The target is an endonuclease domain-containing protein from an unclassified Mesorhizobium, possibly just one domain of it.

Target sequence: MRGAIEGLHARKQAPIGPYVADFVLHEKNLVIEVDGEHHFTPEQMEKDRTRDAWFGRQGYRVLRFSTGGLANSFDGCIEEILGEVGVM

Starting minibinder: MSKSSRSSESLEEAEDIITEEMEKQMEKAEERIDEMVEERAKKAGPEEKERLEKLKEVLMALLADAYERYIEEQKELIKEALKEEEEEQ

Folding the sequences together gives this model.
């Protein structure tokens, strides 16, 4: 299988259906999205909601972080990701 | 009227300072990822240790992407501020 490797692995800019996810962990059904500081217009937020709902229907969970959040609150963001993949 | 060369040098200096500071912060975050993953790996069996190493690679890629974007956002703010100063002459 092309791109399929047993065990945990991740894909940056991964095409999934009609979308491209920033990061995906297929074995954990986890999508990670990173948004820039000026991402939060009503129009973009509705597109995100539609996209996230579609991922949810496919069995994926979506974690969404901002660039500033990762740069300034990094430990918390990492703990969230570790918790989602079942690593304590 | 020849202030443009000094403004360009000030812009480059400010951008370099921001870049260097953010790169230092990124290196610290990378060290914390290593520590957090290693601590969990001590409690894990062989298959989970391998998954943790792959997860570490994802976390490093995520961190690098976030910092790169953040640095660019800060540089754009500096450029905008310098343009406003030039326009007020």
């Amino acid at each position: 299988m092309r791109g399929a490797i047993e065990g945990l692995h991740a894909r940056k800019q991964a095409p999934i259906g009609p979308y491209v996810a920033d990061f995906v962990l297929h074995e954990k059904n986890l999508v990670i999205e990173v948004d820039g500081e000026h991402h939060f217009t009503p129009e973009q937020m509705e597109k995100d909601r539609t996209r996230d709902a579609w991922f949810g229907r496919q069995g994926y969970r979506v974690l969404r972080f901002s660039t500033g959040g990762l740069a300034n609150s990094f430990d918390g963001c990492i703990e969230e990701i570790l918790g989602e993949v079942g690593v304590m | 009227m020849s202030k443009s060369s000094r403004s360009s040098e000030s812009l480059e200096e400010a951008e370099d300072i921001i870049t260097e500071e953010m790169e230092k912060q990124m290196e610290k975050a990378e060290e914390r990822i290593d520590e957090m993953v290693e601590e969990r790996a001590k409690k894990a069996g062989p298959e989970e240790k391998e998954r943790l190493e792959k997860l570490k690679e994802v976390l490093m890629a995520l961190l690098a992407d976030a910092y790169e974007r953040y640095i660019e956002e800060q540089k754009e703010l500096i450029k905008e501020a310098l343009k406003e100063e030039e326009e007020e002459q």

Every structure and binding outcome here is a computational prediction, and none has been measured.

Q: Binder residue A29, in the first helix, rests against the target's F74. How would you rate A29N as a change to binding?

A: Beneficial, the prediction says. N29 still touches F74, while binder M36 loses contact with target E79. The contacts do not explain the gain. A29N becomes the baseline, the best design so far, on which further replacements are made.

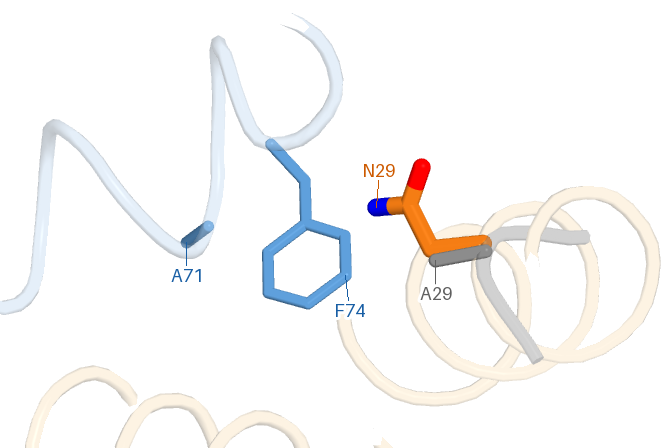
A29N near target A71 and F74, with the old side chain in gray, the new one in orange and target residues in blue. The close-ups each come from a single predicted structure, whose polar contacts are dashed; some don't hold up in repeat predictions, and the text doesn't count them.

Q: Binder R32, one turn along, forms a salt bridge with target D75. Would R32H outcompete the baseline for the target?

A: Plausibly not; they are predicted to be evenly matched. The shorter, mostly uncharged histidine only grazes D75, so the bridge seems dispensable. The baseline keeps R32.

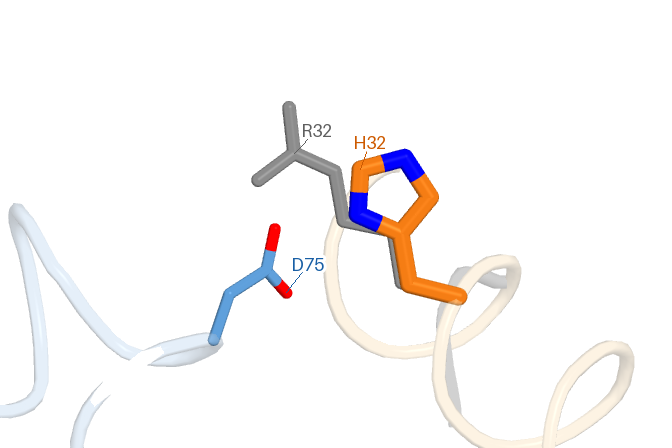
R32H beside target D75.

Q: In the binder's second helix, K54 lies against L8 in a target loop. True or false: K54N would cost some binding.

A: False; predicted binding is retained. N54 still reaches L8, suggesting that this contact needs no positive charge, although binder D65 loses its salt bridge to target K12. With no gain, the baseline stands.

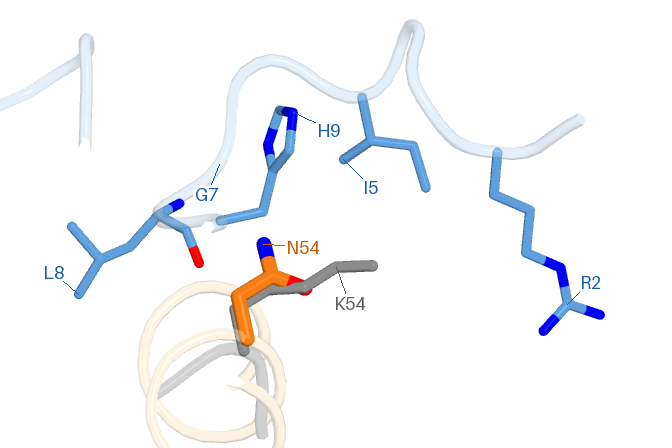
K54N with target I5, L8 and H9.

Q: Binder R32 pairs with target D75, V58 touches target A10 and L25, and Y67 lies on target A71 and hydrogen-bonds to its backbone. How does R32L+V58E+Y67R rate?

A: Very harmful, by prediction, and no reliable bound structure emerges. A glutamate facing nonpolar A10 and L25 is a reasonable suspect, but the other replacements could contribute. We discard all three.

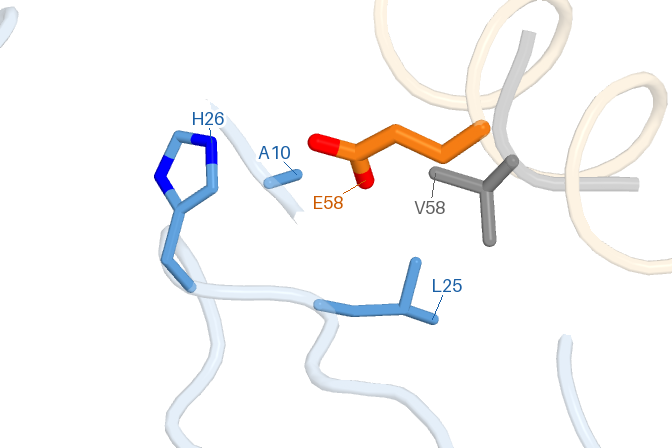
V58E with target A10, L25 and H26.

Q: Binder N29 touches target F74. Y70 covers target T67, G68 and A71 and hydrogen-bonds to N72, while E73 meets target G36 and hydrogen-bonds to T67. Would N29H+Y70N+E73A beat the baseline?

A: No, it is expected to lose. H29 adds a contact with A71, but N70 keeps only T67 and A73 has no stable partner. Binder Y67 also loses its backbone hydrogen bond. The smaller side chains probably leave this patch poorly covered, and the baseline stays.

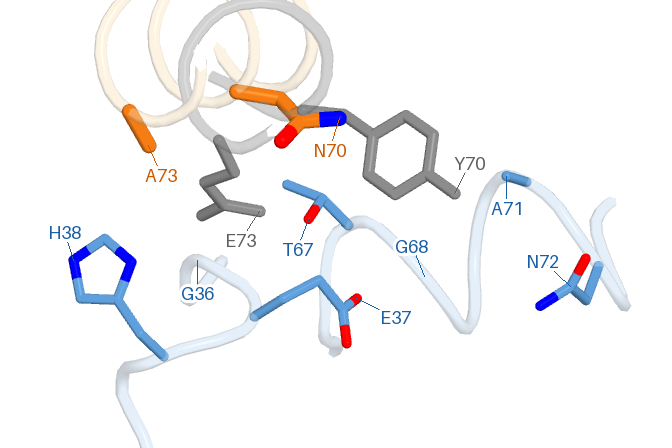
Y70N+E73A with target G36, E37, T67, G68, A71 and N72.

Q: Binder D65 touches target F23 and forms a salt bridge with K12, Y70 hydrogen-bonds to target N72, and L77 leans on target H38. True or false: D65P+Y70F+L77H would cost some binding.

A: True, binding is lost in the model. P65 retains only F23, and F70 lacks the hydroxyl for N72, though H77 gains a hydrogen bond to target E37. Proline may also distort the helix, but the causes cannot be separated. None is kept.

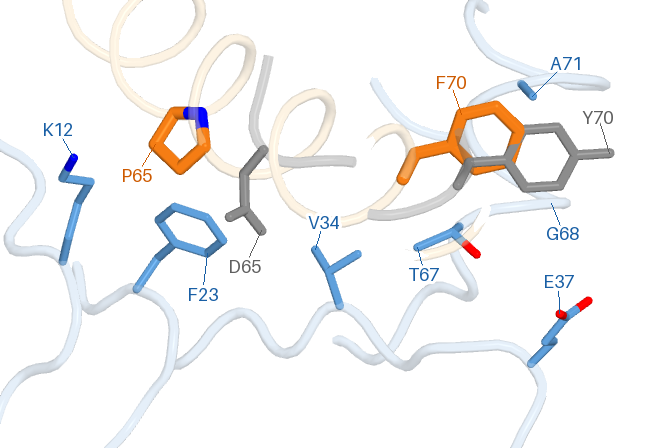
D65P+Y70F with target K12, F23, T67 and A71.

Q: Binder R32 pairs with target D75, L52 just brushes target V87, and E73 hydrogen-bonds to target T67. What rating would you give R32F+L52I+E73I?

A: Strongly harmful, most likely, with no dependable complex predicted. Two polar interactions become impossible, and branched isoleucines suit a helix less well. Either could matter, and the design is dropped.

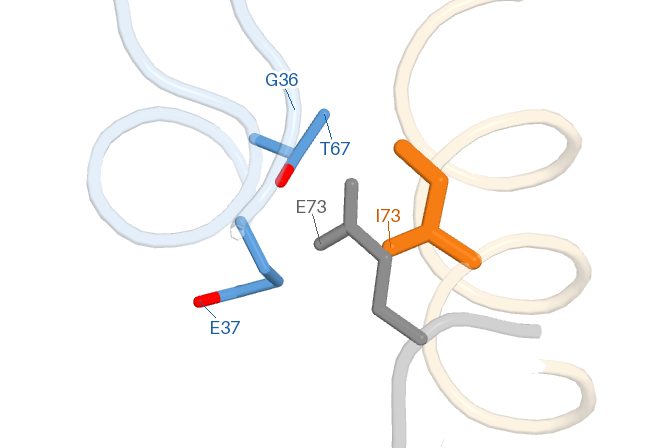
E73I with target G36, E37 and T67.

Q: Binder L62, midway along the second helix, sits against target F23 and L70. Would L62R outcompete the baseline?

A: No, it is predicted to lose badly, and the binder finds no convincing placement. This lone replacement gives a clear lesson: the hydrophobic patch apparently cannot accommodate a long, charged side chain. L62 stays.

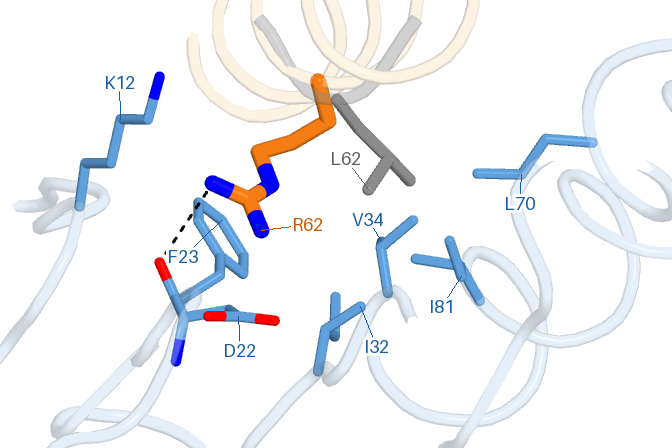
L62R among target F23, I32, V34 and L70.

Q: Binder R40, in the first helix, touches target L82 and M88. True or false: R40M would weaken binding.

A: False; computed binding holds about level. M40 only skims target L82 and V87, so this position seems to tolerate losing its charge without rewarding a nonpolar side chain. We keep R40.

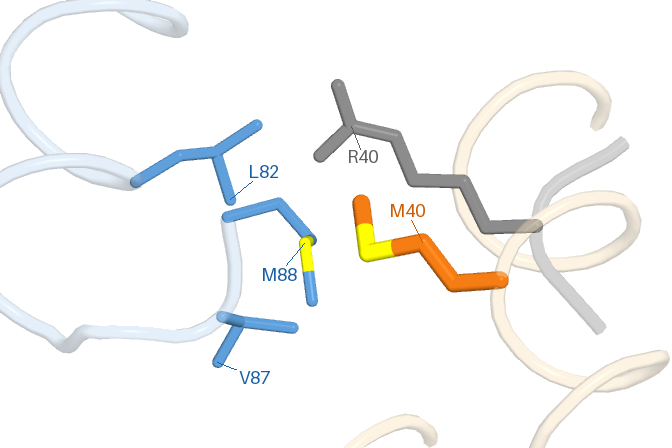
R40M with target L82, V87 and M88.

Q: Binder M36 contacts target L82, R69 lies on target V34 and hydrogen-bonds to its backbone, and L77 meets target H38. Rate M36Y+R69H+L77I.

A: Harmful, according to the prediction. Y36 adds contact with target I78 and a hydrogen bond to E79, but H69 merely grazes target K12 and T67, and I77 has no lasting contact. The losses on the second helix may outweigh the additions on the first. The baseline is unchanged.

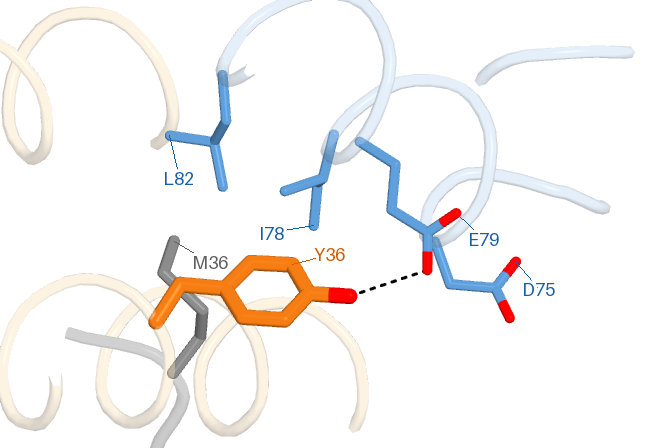
M36Y with target I78, E79 and L82.

Q: Binder L62 sits against target F23 and L70, while Y67 and R69 hydrogen-bond to the backbone of target A71 and V34, respectively. Could L62R+Y67L+R69Q outcompete the baseline?

A: No, it is expected to fall far behind, without a trustworthy bound structure. L62R did this alone, so we learn only that the other two replacements do not rescue it. All are set aside.

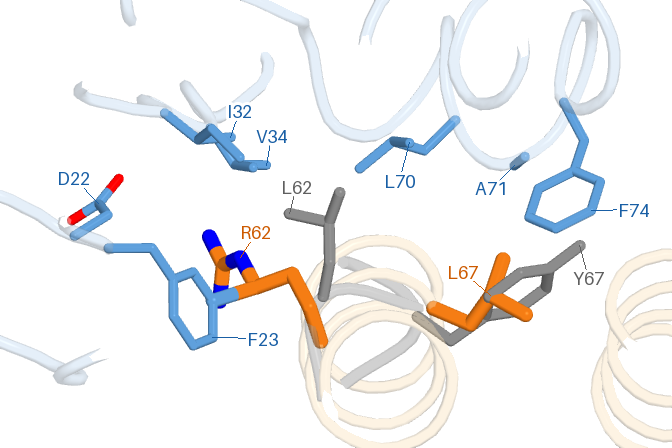
L62R+Y67L with target F23, L70, A71 and F74.

Q: Binder Y70 spans target T67, G68 and A71 and hydrogen-bonds to N72. True or false: Y70V would cost some binding.

A: True, predicted binding drops. Valine reaches only T67, and the binder's A66 and Y67 lose, respectively, a contact with target L70 and the hydrogen bond to A71. Tyrosine's reach and hydroxyl probably help seat this stretch of helix, so Y70 remains.

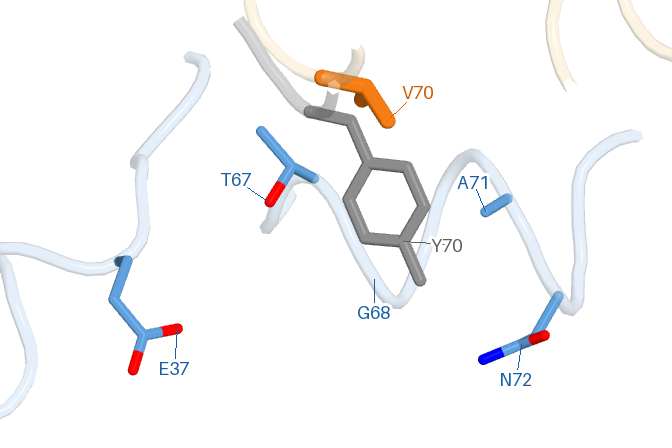
Y70V with target T67, G68, A71 and N72.

Q: Binder I33 touches target F74, K54 touches target L8, and V58 touches target A10 and L25. How do you rate I33L+K54Q+V58L?

A: Neutral, most likely, in the model. These mild replacements preserve their contacts, and the longer L58 also reaches target F23. That brings no net benefit here, and the baseline stands.

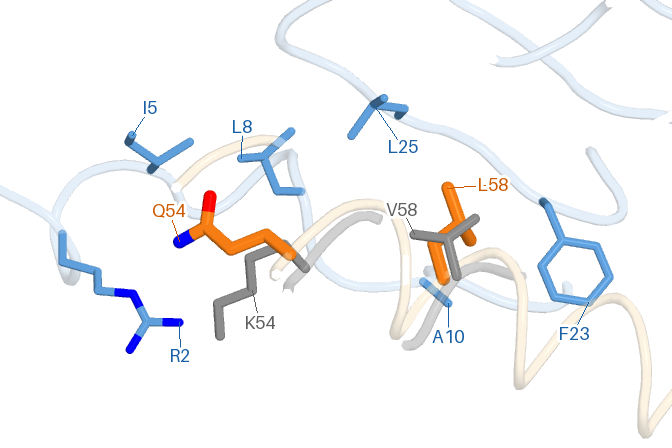
K54Q+V58L with target L8, A10, F23 and L25.

Q: Binder K54 lies against target L8. Would K54A outcompete the baseline?

A: Plausibly not; the prediction has them level. Even alanine touches L8, which agrees with K54N in suggesting that lysine's length and charge add little. The replacement is not carried forward.

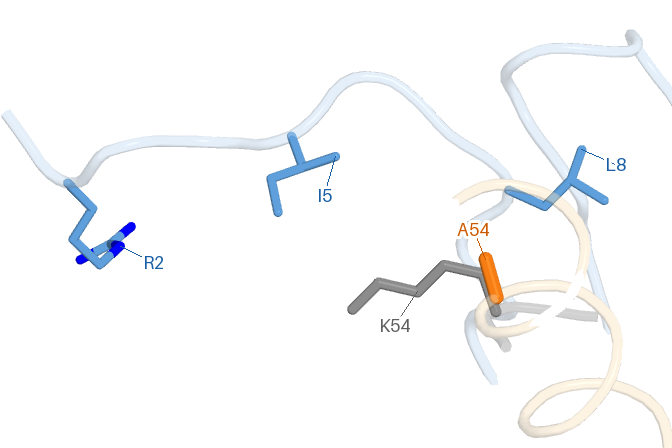
K54A with target R2, I5 and L8.

Q: Binder I33 contacts target F74, L55 nestles among target L8, L82 and V87, and Y70 covers target T67, G68 and A71. True or false: I33F+L55V+Y70K would cost some binding.

A: True, and the predicted loss is large, leaving no credible bound arrangement. Losing tyrosine fits the Y70V result, though crowding at 33 or a gap at 55 could add to the damage. We keep none of them.

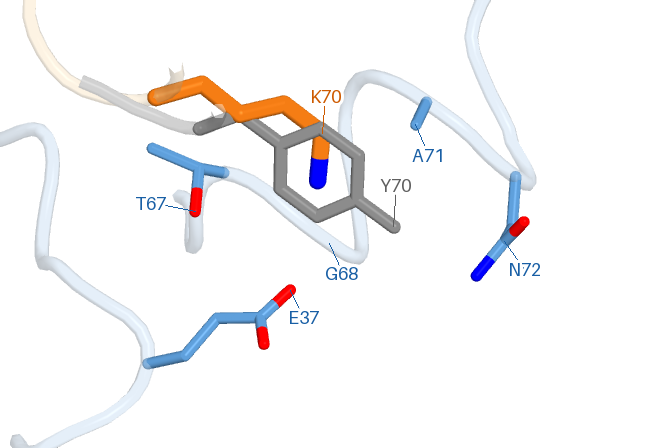
Y70K with target T67, G68, A71 and N72.

Q: Binder N29 touches target F74, E50 has no consistent target partner, and L77 rests on target H38. Rate N29D+E50R+L77V.

A: Harmful, the model suggests. D29 keeps F74 but brings a negative charge close to target D75, and binder R32 loses its packing there. Neither R50 nor V77 holds a contact. Repulsion and the loss of H38 are both plausible causes, and the baseline stays.

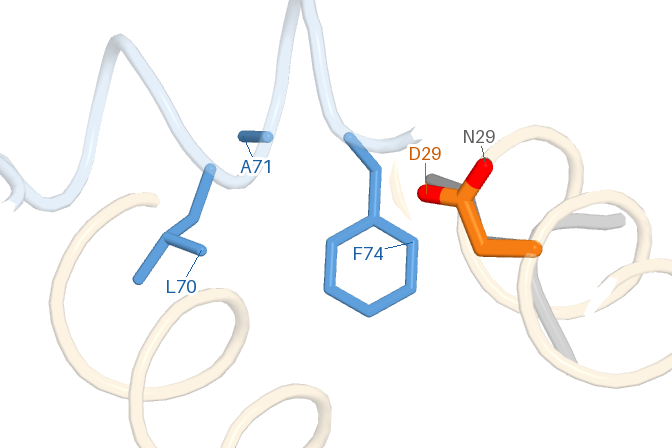
N29D with target L70, A71 and F74.

Q: Binder E50 has no regular target contact, R69 touches target V34 and hydrogen-bonds to its backbone, and L77 meets target H38. Would E50R+R69W+L77D outcompete the baseline?

A: Yes, it is predicted to. W69 gives up the hydrogen bond but spreads across target V34, D35, G36 and T67, while D77 hydrogen-bonds to H38. R50 still has no stable partner. The broad ring and the new polar bond are likely contributors, though neither is tested alone. All three replacements join the baseline.

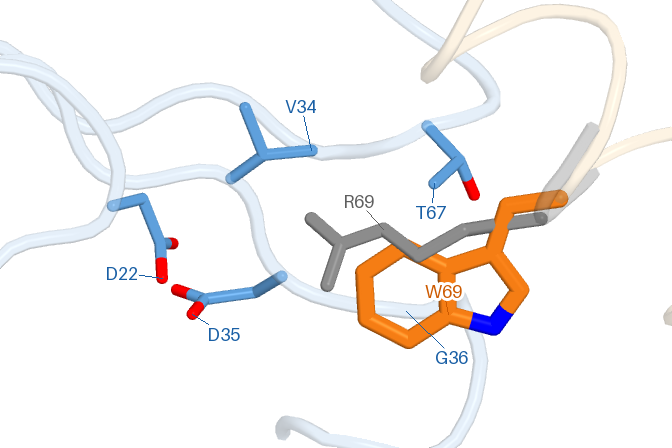
R69W with target V34, D35, G36 and T67.

Q: In this baseline, binder K54 touches target I5 and pairs with E27, V58 touches target L25, and D65 pairs with target K12. True or false: K54Q+V58L+D65L would cost some binding.

A: False; it gains predicted binding despite giving up both salt bridges. Q54 hydrogen-bonds to the backbone of target L8, L58 contacts target A10, F23, L25 and I32, and L65 covers target F23 and V34. Binder E47 and R51 also engage the target around I5, E6 and L8.

Fuller coverage of the nonpolar strand residues is a likely reason. K54Q+V58L brought no gain earlier, which points toward D65L, but that design included I33L and had another baseline, so credit remains uncertain. All three are carried forward.

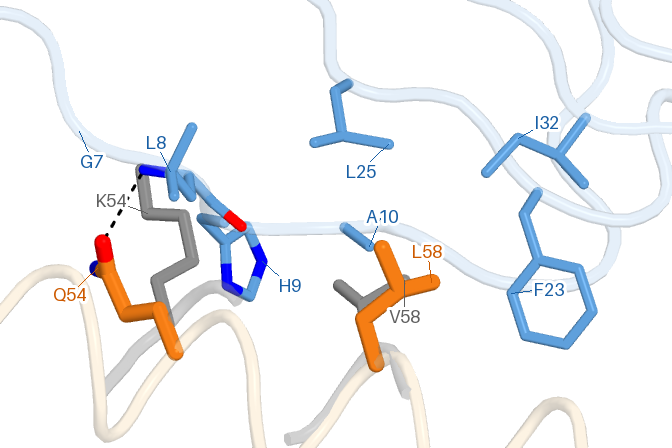
K54Q+V58L with target L8, H9, A10, F23, L25 and I32.

Q: Binder L59, in the second helix, lies against target F74. How would you rate L59I?

A: Very harmful, by prediction. I59 keeps F74 and adds target I78, yet binder E47 loses target I5 and R51 loses its hydrogen bond to the backbone of target E6. Isoleucine branches closer to the backbone and may shift the helix, although the contacts hardly explain so large a drop. L59 stays.

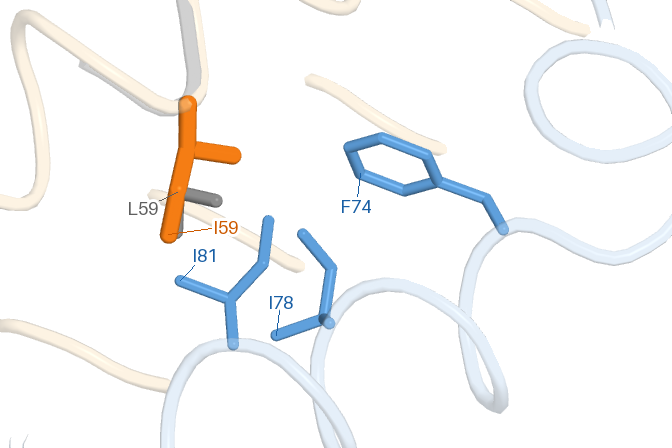
L59I with target F74, I78 and I81.

The best design overall is therefore A29N+E50R+K54Q+V58L+D65L+R69W+L77D. It is predicted to bind far better than the start, with a confidently modelled interface.

Final sequence: MSKSSRSSESLEEAEDIITEEMEKQMEKNEERIDEMVEERAKKAGPEEKRRLEQLKELLMALLALAYEWYIEEQKEDIKEALKEEEEEQ

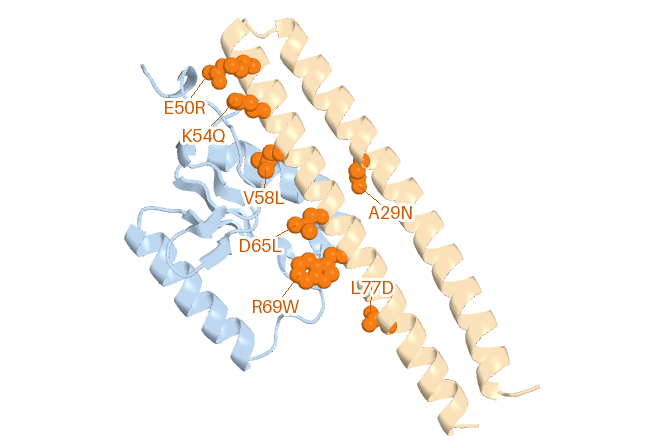
The final complex, with the target in pale blue, the binder in pale orange and side chains that differ from the start as orange spheres.

What does this target want from a binder? The predictions favor a second helix that lays leucines at 58, 62 and 65 over the hydrophobic surface around target F23, with L59 against target F74. Farther along, they favor broad aromatic side chains: Y67 on target A71, W69 across target V34 to G36, and Y70 reaching target N72. Polar partners suit the edges, with Q54 at the backbone of target L8, E73 at target T67 and D77 at target H38. Several of these preferences rest on combined replacements.

On the first helix, the predictions favor asparagine over alanine at 29, beside target F74, while positions 32 and 40, like 54 on the second helix, tolerate the single replacements tried. They argue most directly against arginine at 62, isoleucine at 59 and a small side chain at 70, and more tentatively against proline at 65 or negative charge at 29 or 58.